The starting design is a nanobody that sits against a helical face of the bacterial flagellar protein FlgN, using all three CDR loops and part of its framework.

Target: MSTENIAAIIQDLRRHLALCQEILGVVESESEALRAAEGALNFTAYQAKKNLLPRLDQSLNQIRQHRSTWQRLEAAMRARFPEVPTLLRQNQDLIMKIIVLDRENEQALLRRGLVPPRHLPPASRQRPHFVADLYRRQSK

Starting binder: QVQLQESGGGLVQAGGSLRLSCAASGSINPFNPMGWYRQAPGKQREFVAISLITVTLLAGSVKGRFTISRDNAKNTVYLQMNSLEPEDTAVYYCNVRILTDRYWGQGTQVTVSA

Predicted starting complex, target first:
């Protein structure tokens, strides 16, 4: 394992962190708008999540490979790059917050009927909660 | 640290316009979301708008009337408020999000008279 390969791991983790910050921003903004009396960003936030989640899925697959590579390094090599475990922890914290808030937002939307049924197929009963499934795979 | 300075508030008649500005100083980058919130007397602080990397989001109550934009060279976010209504009267707060943390400005008063 070369230091150039570790630098690529660090860059990928930073790119993933930026993506997680954007997704968390969407999900937090949706949560806050749902507390408003007139409703939500639900269609605009849904479109933003739909655009961002495939990018997150691709990034998480790359990060999983990098995590395995990192874990196989000698302890002396890992000690030279303390930013890797910091970046991994920061990404995990953001992902956990995204999962919790997105599930809460989905439940709130369903309970309140804020999206007209004819504009959304009844896919919530026919499709898995792929956001939660994706992050569950990445957390272990 | 991060410091946020809002400006541009004031008194305006219904139907009028205002433009709010928020300049950020300190350690901030274009990936850190910046947004606007507001709090009317006796109410909870509510979301108004956020500028993300690839998208902007607006609360339903202001969609079509407000626009958010960002100048990364100046670390400044703007809120253009058109067709103002008395219900828009509030203190408007700028916010930046860094990881899971939030940093707030002191707020600027917007008052819309009938």
């Amino acid at each position: 394992m070369s230091t150039e390969n570790i630098a690529a791991i660090i860059q990928d983790l930073r790119r993933h962190l930026a993506l997680c910050q954007e997704i968390l921003g969407v999900v937090e903004s949706e949560s806050e708008a749902l507390r408003a009396a007139e409703g939500a960003l639900n269609f605009t936030a849904y479109q933003a999540k739909k655009n961002l989640l495939p990018r997150l899925d691709q990034s998480l697959n790359q990060i999983r490979q990098h995590r395995s590579t990192w874990q196989r390094l000698e302890a002396a090599m890992r000690a030279r790059f303390p930013e890797v475990p910091t970046l991994l922890r920061q990404n995990q914290d953001l992902i956990m917050k995204i999962i919790v808030l997105d599930r809460e937002n989905e439940q709130a939307l369903l309970r309140r009927g804020l999206v007209p049924p004819r504009h959304l197929p009844p896919a919530s009963r026919q499709r898995p909660h792929f956001v939660a499934d994706l992050y569950r795979r990445q957390s272990k | 640290q991060v410091q946020l300075q809002e400006s541009g508030g004031g008194l305006v008649q219904a139907g009028g316009s205002l433009r709010l500005s928020c300049a950020a100083s300190g350690s901030i980058n274009p990936f850190n979301p910046m947004g606007w919130y507001r709090q009317a007397p006796g109410k909870q602080r509510e979301f108004v708008a956020i500028s993300l990397i690839t998208v902007t989001l607006l609360a339903g109550s202001v969609k079509g009337r407000f626009t958010i934009s960002r100048d990364n060279a100046k670390n400044t976010v703007y809120l253009q408020m058109n067709s103002l209504e008395p219900e828009d009267t509030a203190v408007y707060y700028c916010n930046v999000r860094i990881l899971t943390d939030r940093y707030w400005g002191q707020g600027t008063q917007v008052t819309v008279s009938a």

Residues are numbered sequentially along each chain, not by an antibody scheme. In the binder's CDR1, Phe31 rests on target Ala18. CDR2 covers target Glu22, Gly25 and Val26, with binder Thr54 hydrogen bonding to Glu22. In CDR3, Arg97 and Arg102 form salt bridges with target Glu28 and Glu32, while Leu99 reaches target Leu17, Gln21 and Gln90. Framework residues Tyr37 and Phe47 meet target Glu32 and Ser29, respectively.

All structures and binding outcomes here are computational estimates, and none has been measured. Each design applies its swaps to the reference, the best binder so far, and is compared with it.

What happens with L57N/R97H, which changes both CDR2 and CDR3?

Prediction: A large loss. In the reference, binder Leu57 lies against target Val26 and Thr44, and Arg97 pairs with the target's glutamates. Asparagine is more polar than leucine, and histidine is shorter than arginine and mostly neutral. Either could hurt, but the design cannot be placed reliably enough to show new contacts.

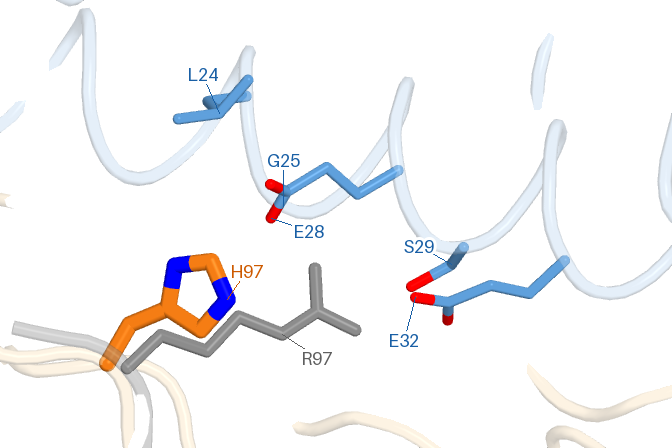
R97H, overlaid on the reference pose near target Glu28 and Glu32, with the old side chain gray, the new one orange and target residues blue. Dashes in these pictures mark polar contacts in a single prediction; a bond that most other predictions lack is treated as absent in the text.

How does L58I in CDR2 fare?

Prediction: It ranks lower. Leucine only grazes target Leu41, and isoleucine only grazes target Asn42. Elsewhere, binder Arg97 loses its salt bridge to target Glu32 and settles against target Leu24, near the positive target Lys97. The cost may therefore be indirect.

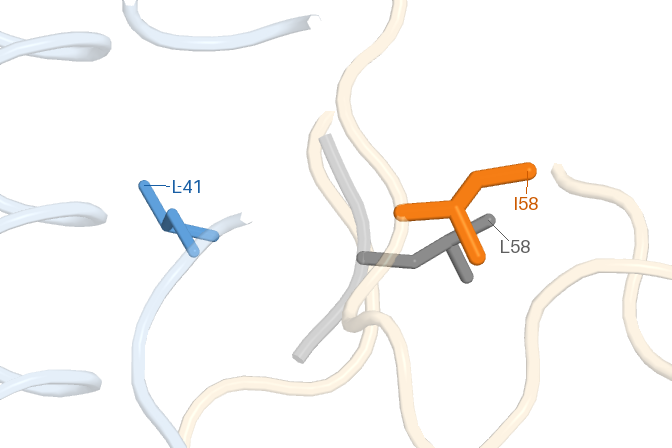
L58I beside target Leu41.

What does F31W/L57P, in CDR1 and CDR2, do?

Prediction: Computed binding goes down sharply. Tryptophan keeps the contact with target Ala18, while proline keeps target Thr44 but loses Val26. Binder Tyr37 and Arg97 also lose their polar links to target Glu32. Poorer hydrophobic coverage is a plausible cause, though neither swap is tested alone.

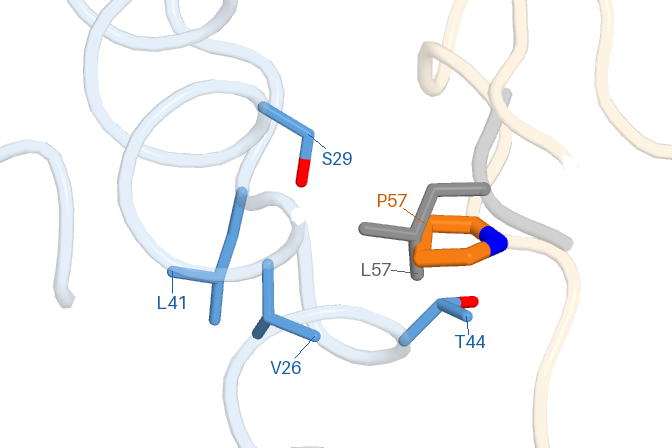
L57P with target Val26, Ser29, Leu41 and Thr44.

Where does L52H/I98M, in CDR2 and CDR3, rank?

Prediction: Far lower, with no dependable bound structure. Binder Leu52 originally fits against target Glu22, Gly25 and Val26, whereas Ile98 merely brushes target Gln21. Glycine leaves a shallow spot on a helix, which leucine may fill better than a polar ring, but the methionine could contribute too.

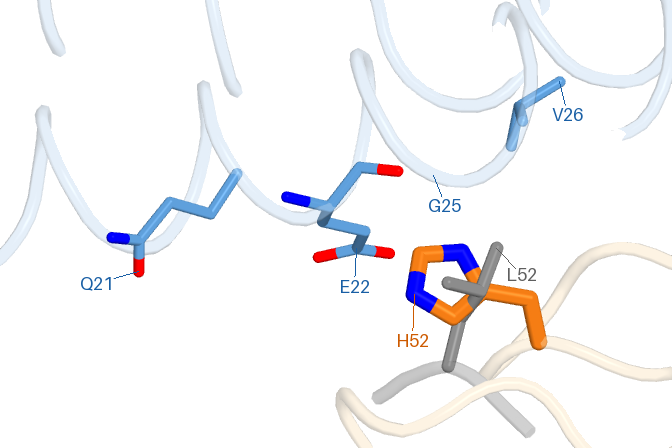
L52H with target Gln21, Glu22, Gly25 and Val26.

What follows from T100W in CDR3?

Prediction: Predicted binding is much weaker. Binder Thr100 sits just within reach of target Leu94 and Lys97. The tryptophan design has no reliable placement, so a lack of room for its large ring is only an inference.

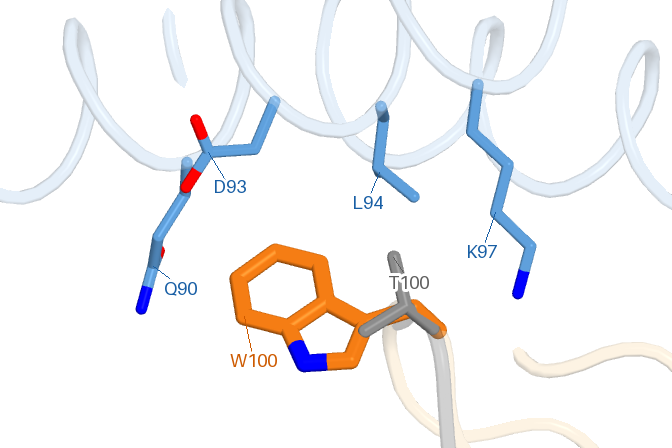
T100W with target Gln90, Asp93, Leu94 and Lys97.

How does F31M/L99V, in CDR1 and CDR3, compare?

Prediction: It ranks far lower. Methionine still touches target Ala18. Valine keeps target Gln90, trades Leu17 for Leu94, and loses the backbone hydrogen bond to target Gln21. Branching next to the backbone may disfavor the loop shape that this bond needs, although the swaps are not separated.

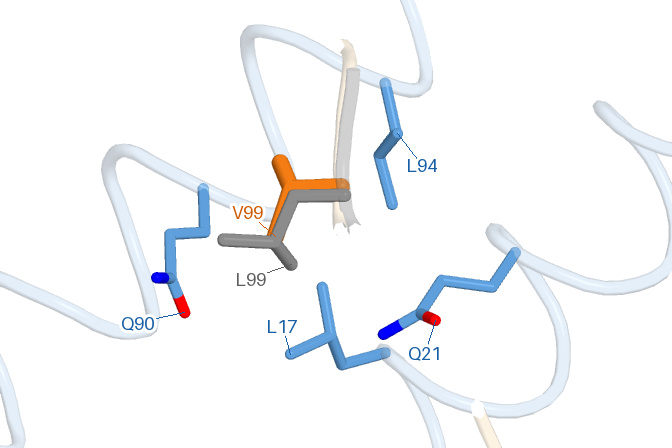
L99V with target Leu17, Gln21, Gln90 and Leu94.

What is the effect of L52R/L99H, in CDR2 and CDR3?

Prediction: Computed binding falls steeply, and the pose is uncertain. Both leucines supply nonpolar contact in the reference, one around target Val26 and the other at target Leu17. Larger polar or charged groups may suit these patches poorly.

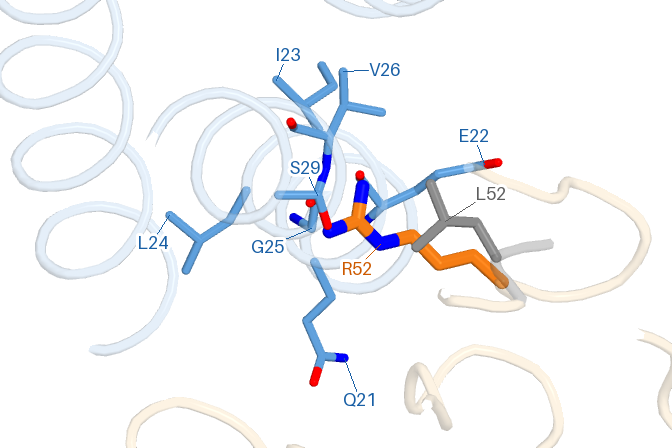
L52R, overlaid on the reference pose near target Glu22, Gly25 and Val26.

What about L99F on its own?

Prediction: A large predicted loss. No trustworthy pose shows what becomes of leucine's contacts with target Leu17, Gln21 and Gln90. Since phenylalanine is also hydrophobic, its size or shape is the likelier problem.

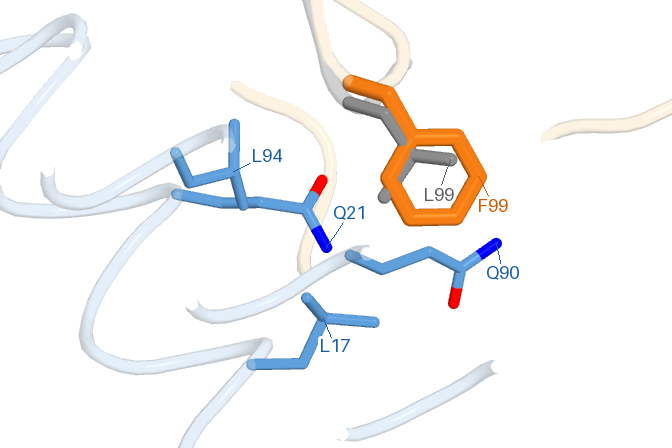
L99F with target Leu17, Gln21, Gln90 and Leu94.

How does the binder respond to I53P in CDR2?

Prediction: Computed binding goes up, and this design becomes the reference. Isoleucine touches target Ala18 and Glu22 and makes a backbone hydrogen bond to the latter. Proline, which has no backbone NH, retains only the packing against Glu22. The contacts do not explain the gain; proline may hold the loop in a suitable shape.

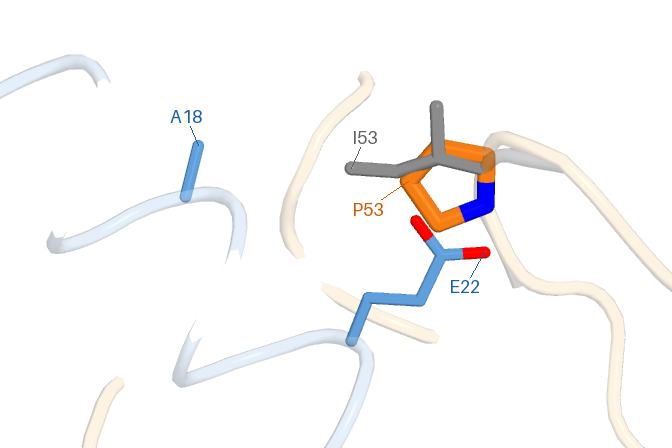
I53P with target Ala18 and Glu22.

With Pro53 in place, what does F31T/L99G do?

Prediction: It ranks higher, and both swaps join the reference. Threonine keeps the contact with target Ala18. Glycine gives up packing against target Leu17 and Gln90 but preserves the backbone bond to Gln21. Binder Phe47 gains contact with target Glu32, while Tyr37 and Arg102 lose their polar links to it. Glycine may let CDR3 settle more comfortably, but neither swap can take sole credit.

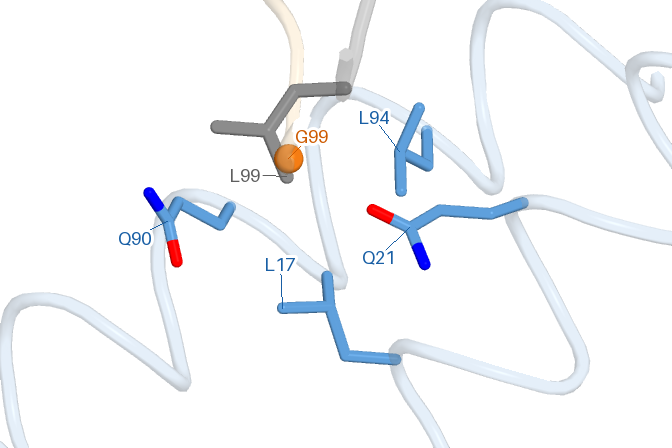
L99G with target Leu17, Gln21, Gln90 and Leu94.

What comes of V55I in CDR2?

Prediction: Little change, so the reference stays. Valine skims target Glu22, Thr44 and Ala48. The longer isoleucine rests on Ala48, and binder Lys63 gains a hydrogen bond to Thr44, without evident benefit.

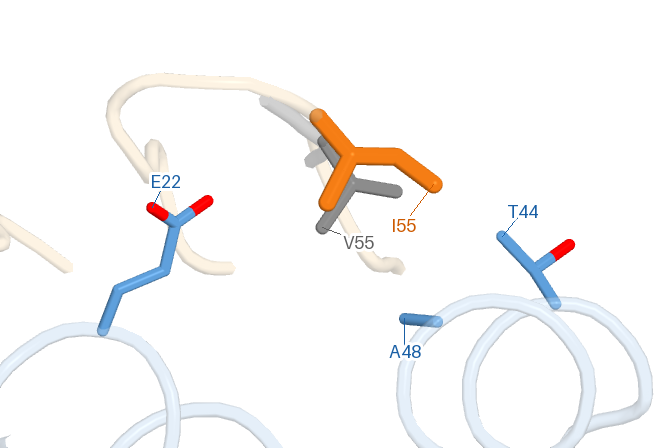
V55I with target Glu22, Thr44 and Ala48.

How does R97K in CDR3 fare?

Prediction: Predicted binding is far weaker. Lysine keeps the salt bridge to target Glu28 but loses arginine's packing against target Leu24. The binder shifts, gaining polar links to target Glu22 and Glu32 while losing contacts with Ala18 and Gln21, including the bond from binder Gly99. Arginine's reach and flat charged group seem to matter beyond charge alone.

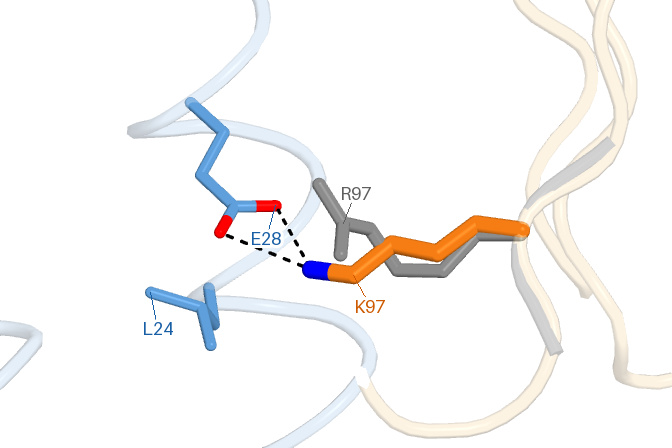
R97K near target Leu24 and Glu28, with the old binder overlaid on the new pose.

Where does V55I/R102K, in CDR2 and CDR3, rank?

Prediction: About level, and it is not kept. Isoleucine fits against target Thr44 and Ala48, and lysine forms a salt bridge with target Glu28, which Arg102 now scarcely reaches. The cost of removing water from those charges may offset their attraction.

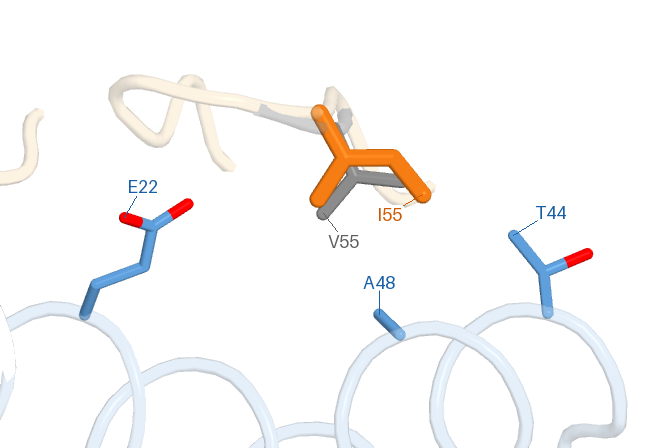
V55I beside target Glu22, Thr44 and Ala48.

What happens with L57P/R97S, in the same loops?

Prediction: Computed binding drops heavily, leaving no credible pose. Binder Leu57 covers target Val26, Thr44 and Ala45 in the reference, and Arg97 engages target Leu24 and Glu28. Proline has less reach and serine cannot form a salt bridge, so either may be responsible.

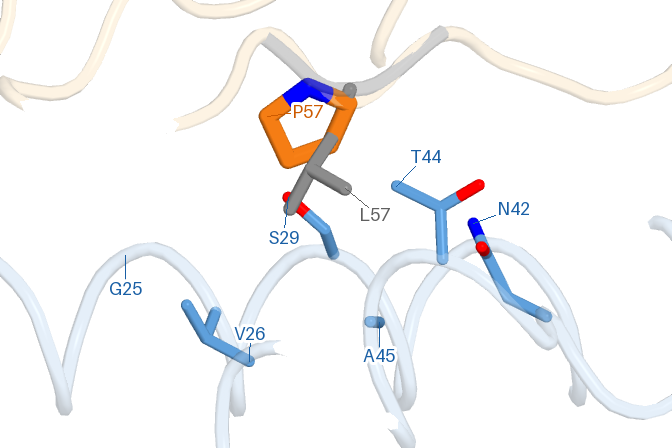
L57P, overlaid on the reference pose near target Val26, Thr44 and Ala45.

How does I28V/L58Y, in CDR1 and CDR2, compare?

Prediction: It ranks about the same and is set aside. Binder position 28 has no lasting target contact with either side chain, and tyrosine, like leucine, only brushes target Asn42. A new backbone hydrogen bond from binder Gly60 to target Glu38 brings no clear advantage.

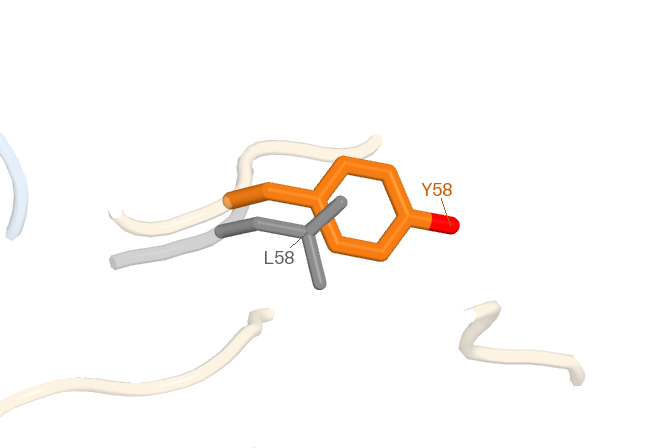
L58Y, with no target residue close enough to draw.

What does V55I/D101P, in CDR2 and CDR3, do?

Prediction: Computed binding holds roughly steady, and the reference stands. Isoleucine leans on target Thr44, while binder position 101 stays clear of the target. Binder Arg97 is no longer close to target Lys97, but binder Thr100 loses contact with target Leu94, changes that may cancel.

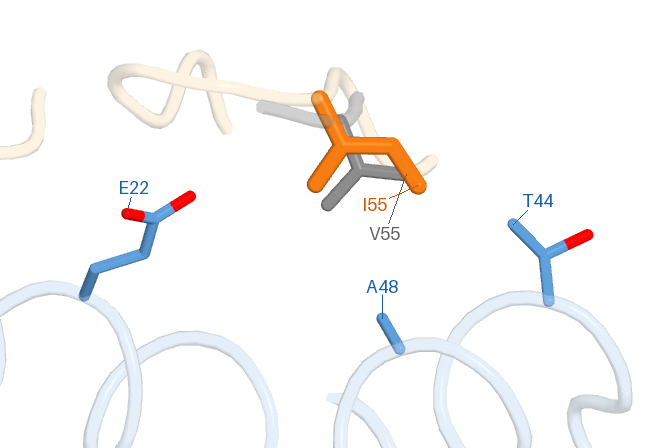
V55I near target Glu22, Thr44 and Ala48.

What is the effect of T31D/V55Q, in CDR1 and CDR2?

Prediction: Essentially none, and neither swap is carried forward. Aspartate stays on target Ala18 and adds a backbone hydrogen bond to Gln21. Glutamine bonds to target Glu22 and touches Ala48. However, binder Leu52 loses target Val26 and binder Leu57 loses target Ala45, suggesting a trade of packing for polar contacts.

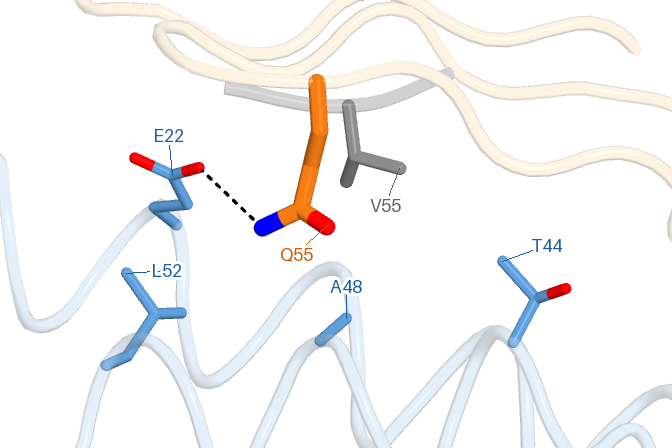
V55Q with the target's Glu22, Thr44, Ala48 and Leu52.

What follows from L52I in CDR2?

Prediction: A large predicted loss, with no reliable bound arrangement. Isoleucine matches leucine in size and is similarly hydrophobic, but branches nearer the backbone. The fit over target Glu22, Gly25 and Val26 therefore appears sensitive to shape.

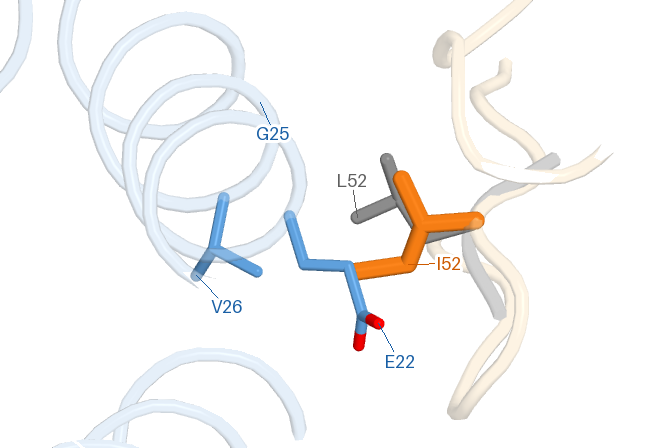
L52I with target Glu22, Gly25 and Val26.

The best design overall carries F31T/I53P/L99G and ranks far higher than the start.

Final binder: QVQLQESGGGLVQAGGSLRLSCAASGSINPTNPMGWYRQAPGKQREFVAISLPTVTLLAGSVKGRFTISRDNAKNTVYLQMNSLEPEDTAVYYCNVRIGTDRYWGQGTQVTVSA

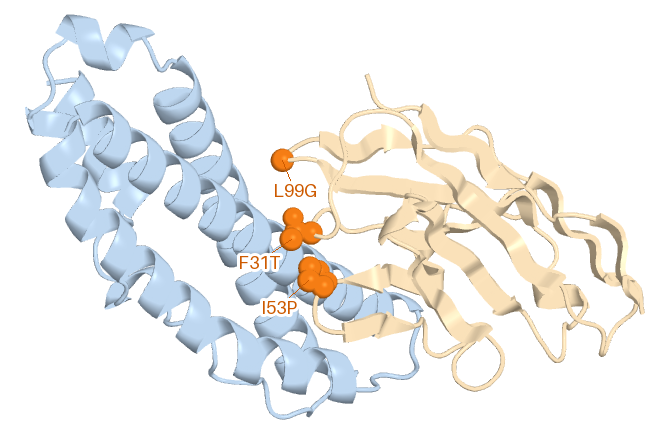
The final complex, with the target pale blue, the binder pale orange and side chains that differ from the start as orange spheres.

The predictions favor a binder that covers FlgN's nonpolar surface with well-fitted leucines: binder Leu52 over target Gly25 and Val26, and binder Leu57 across target Val26, Thr44 and Ala45, though the evidence for Leu57 comes from paired swaps. Between them, proline is favored at 53, beside the Thr54 hydrogen bonds to target Glu22. Framework Phe47 extends the interface to target Ser29 and Glu32.

In CDR3, they favor arginine at 97, which combines packing against target Leu24 with a salt bridge to Glu28. Glycine at 99, introduced together with threonine at 31, keeps the backbone bond to target Gln21. In the confidently modelled final interface, neighboring Thr100 lies against target Gln90 and Leu94 and makes a backbone hydrogen bond to target Lys97.

The predictions argue against large aromatic residues at binder positions 99 and 100, and against even conservative replacements for Leu52 or Arg97. Binder position 55 tolerates isoleucine or glutamine, but extra contacts there bring no predicted gain.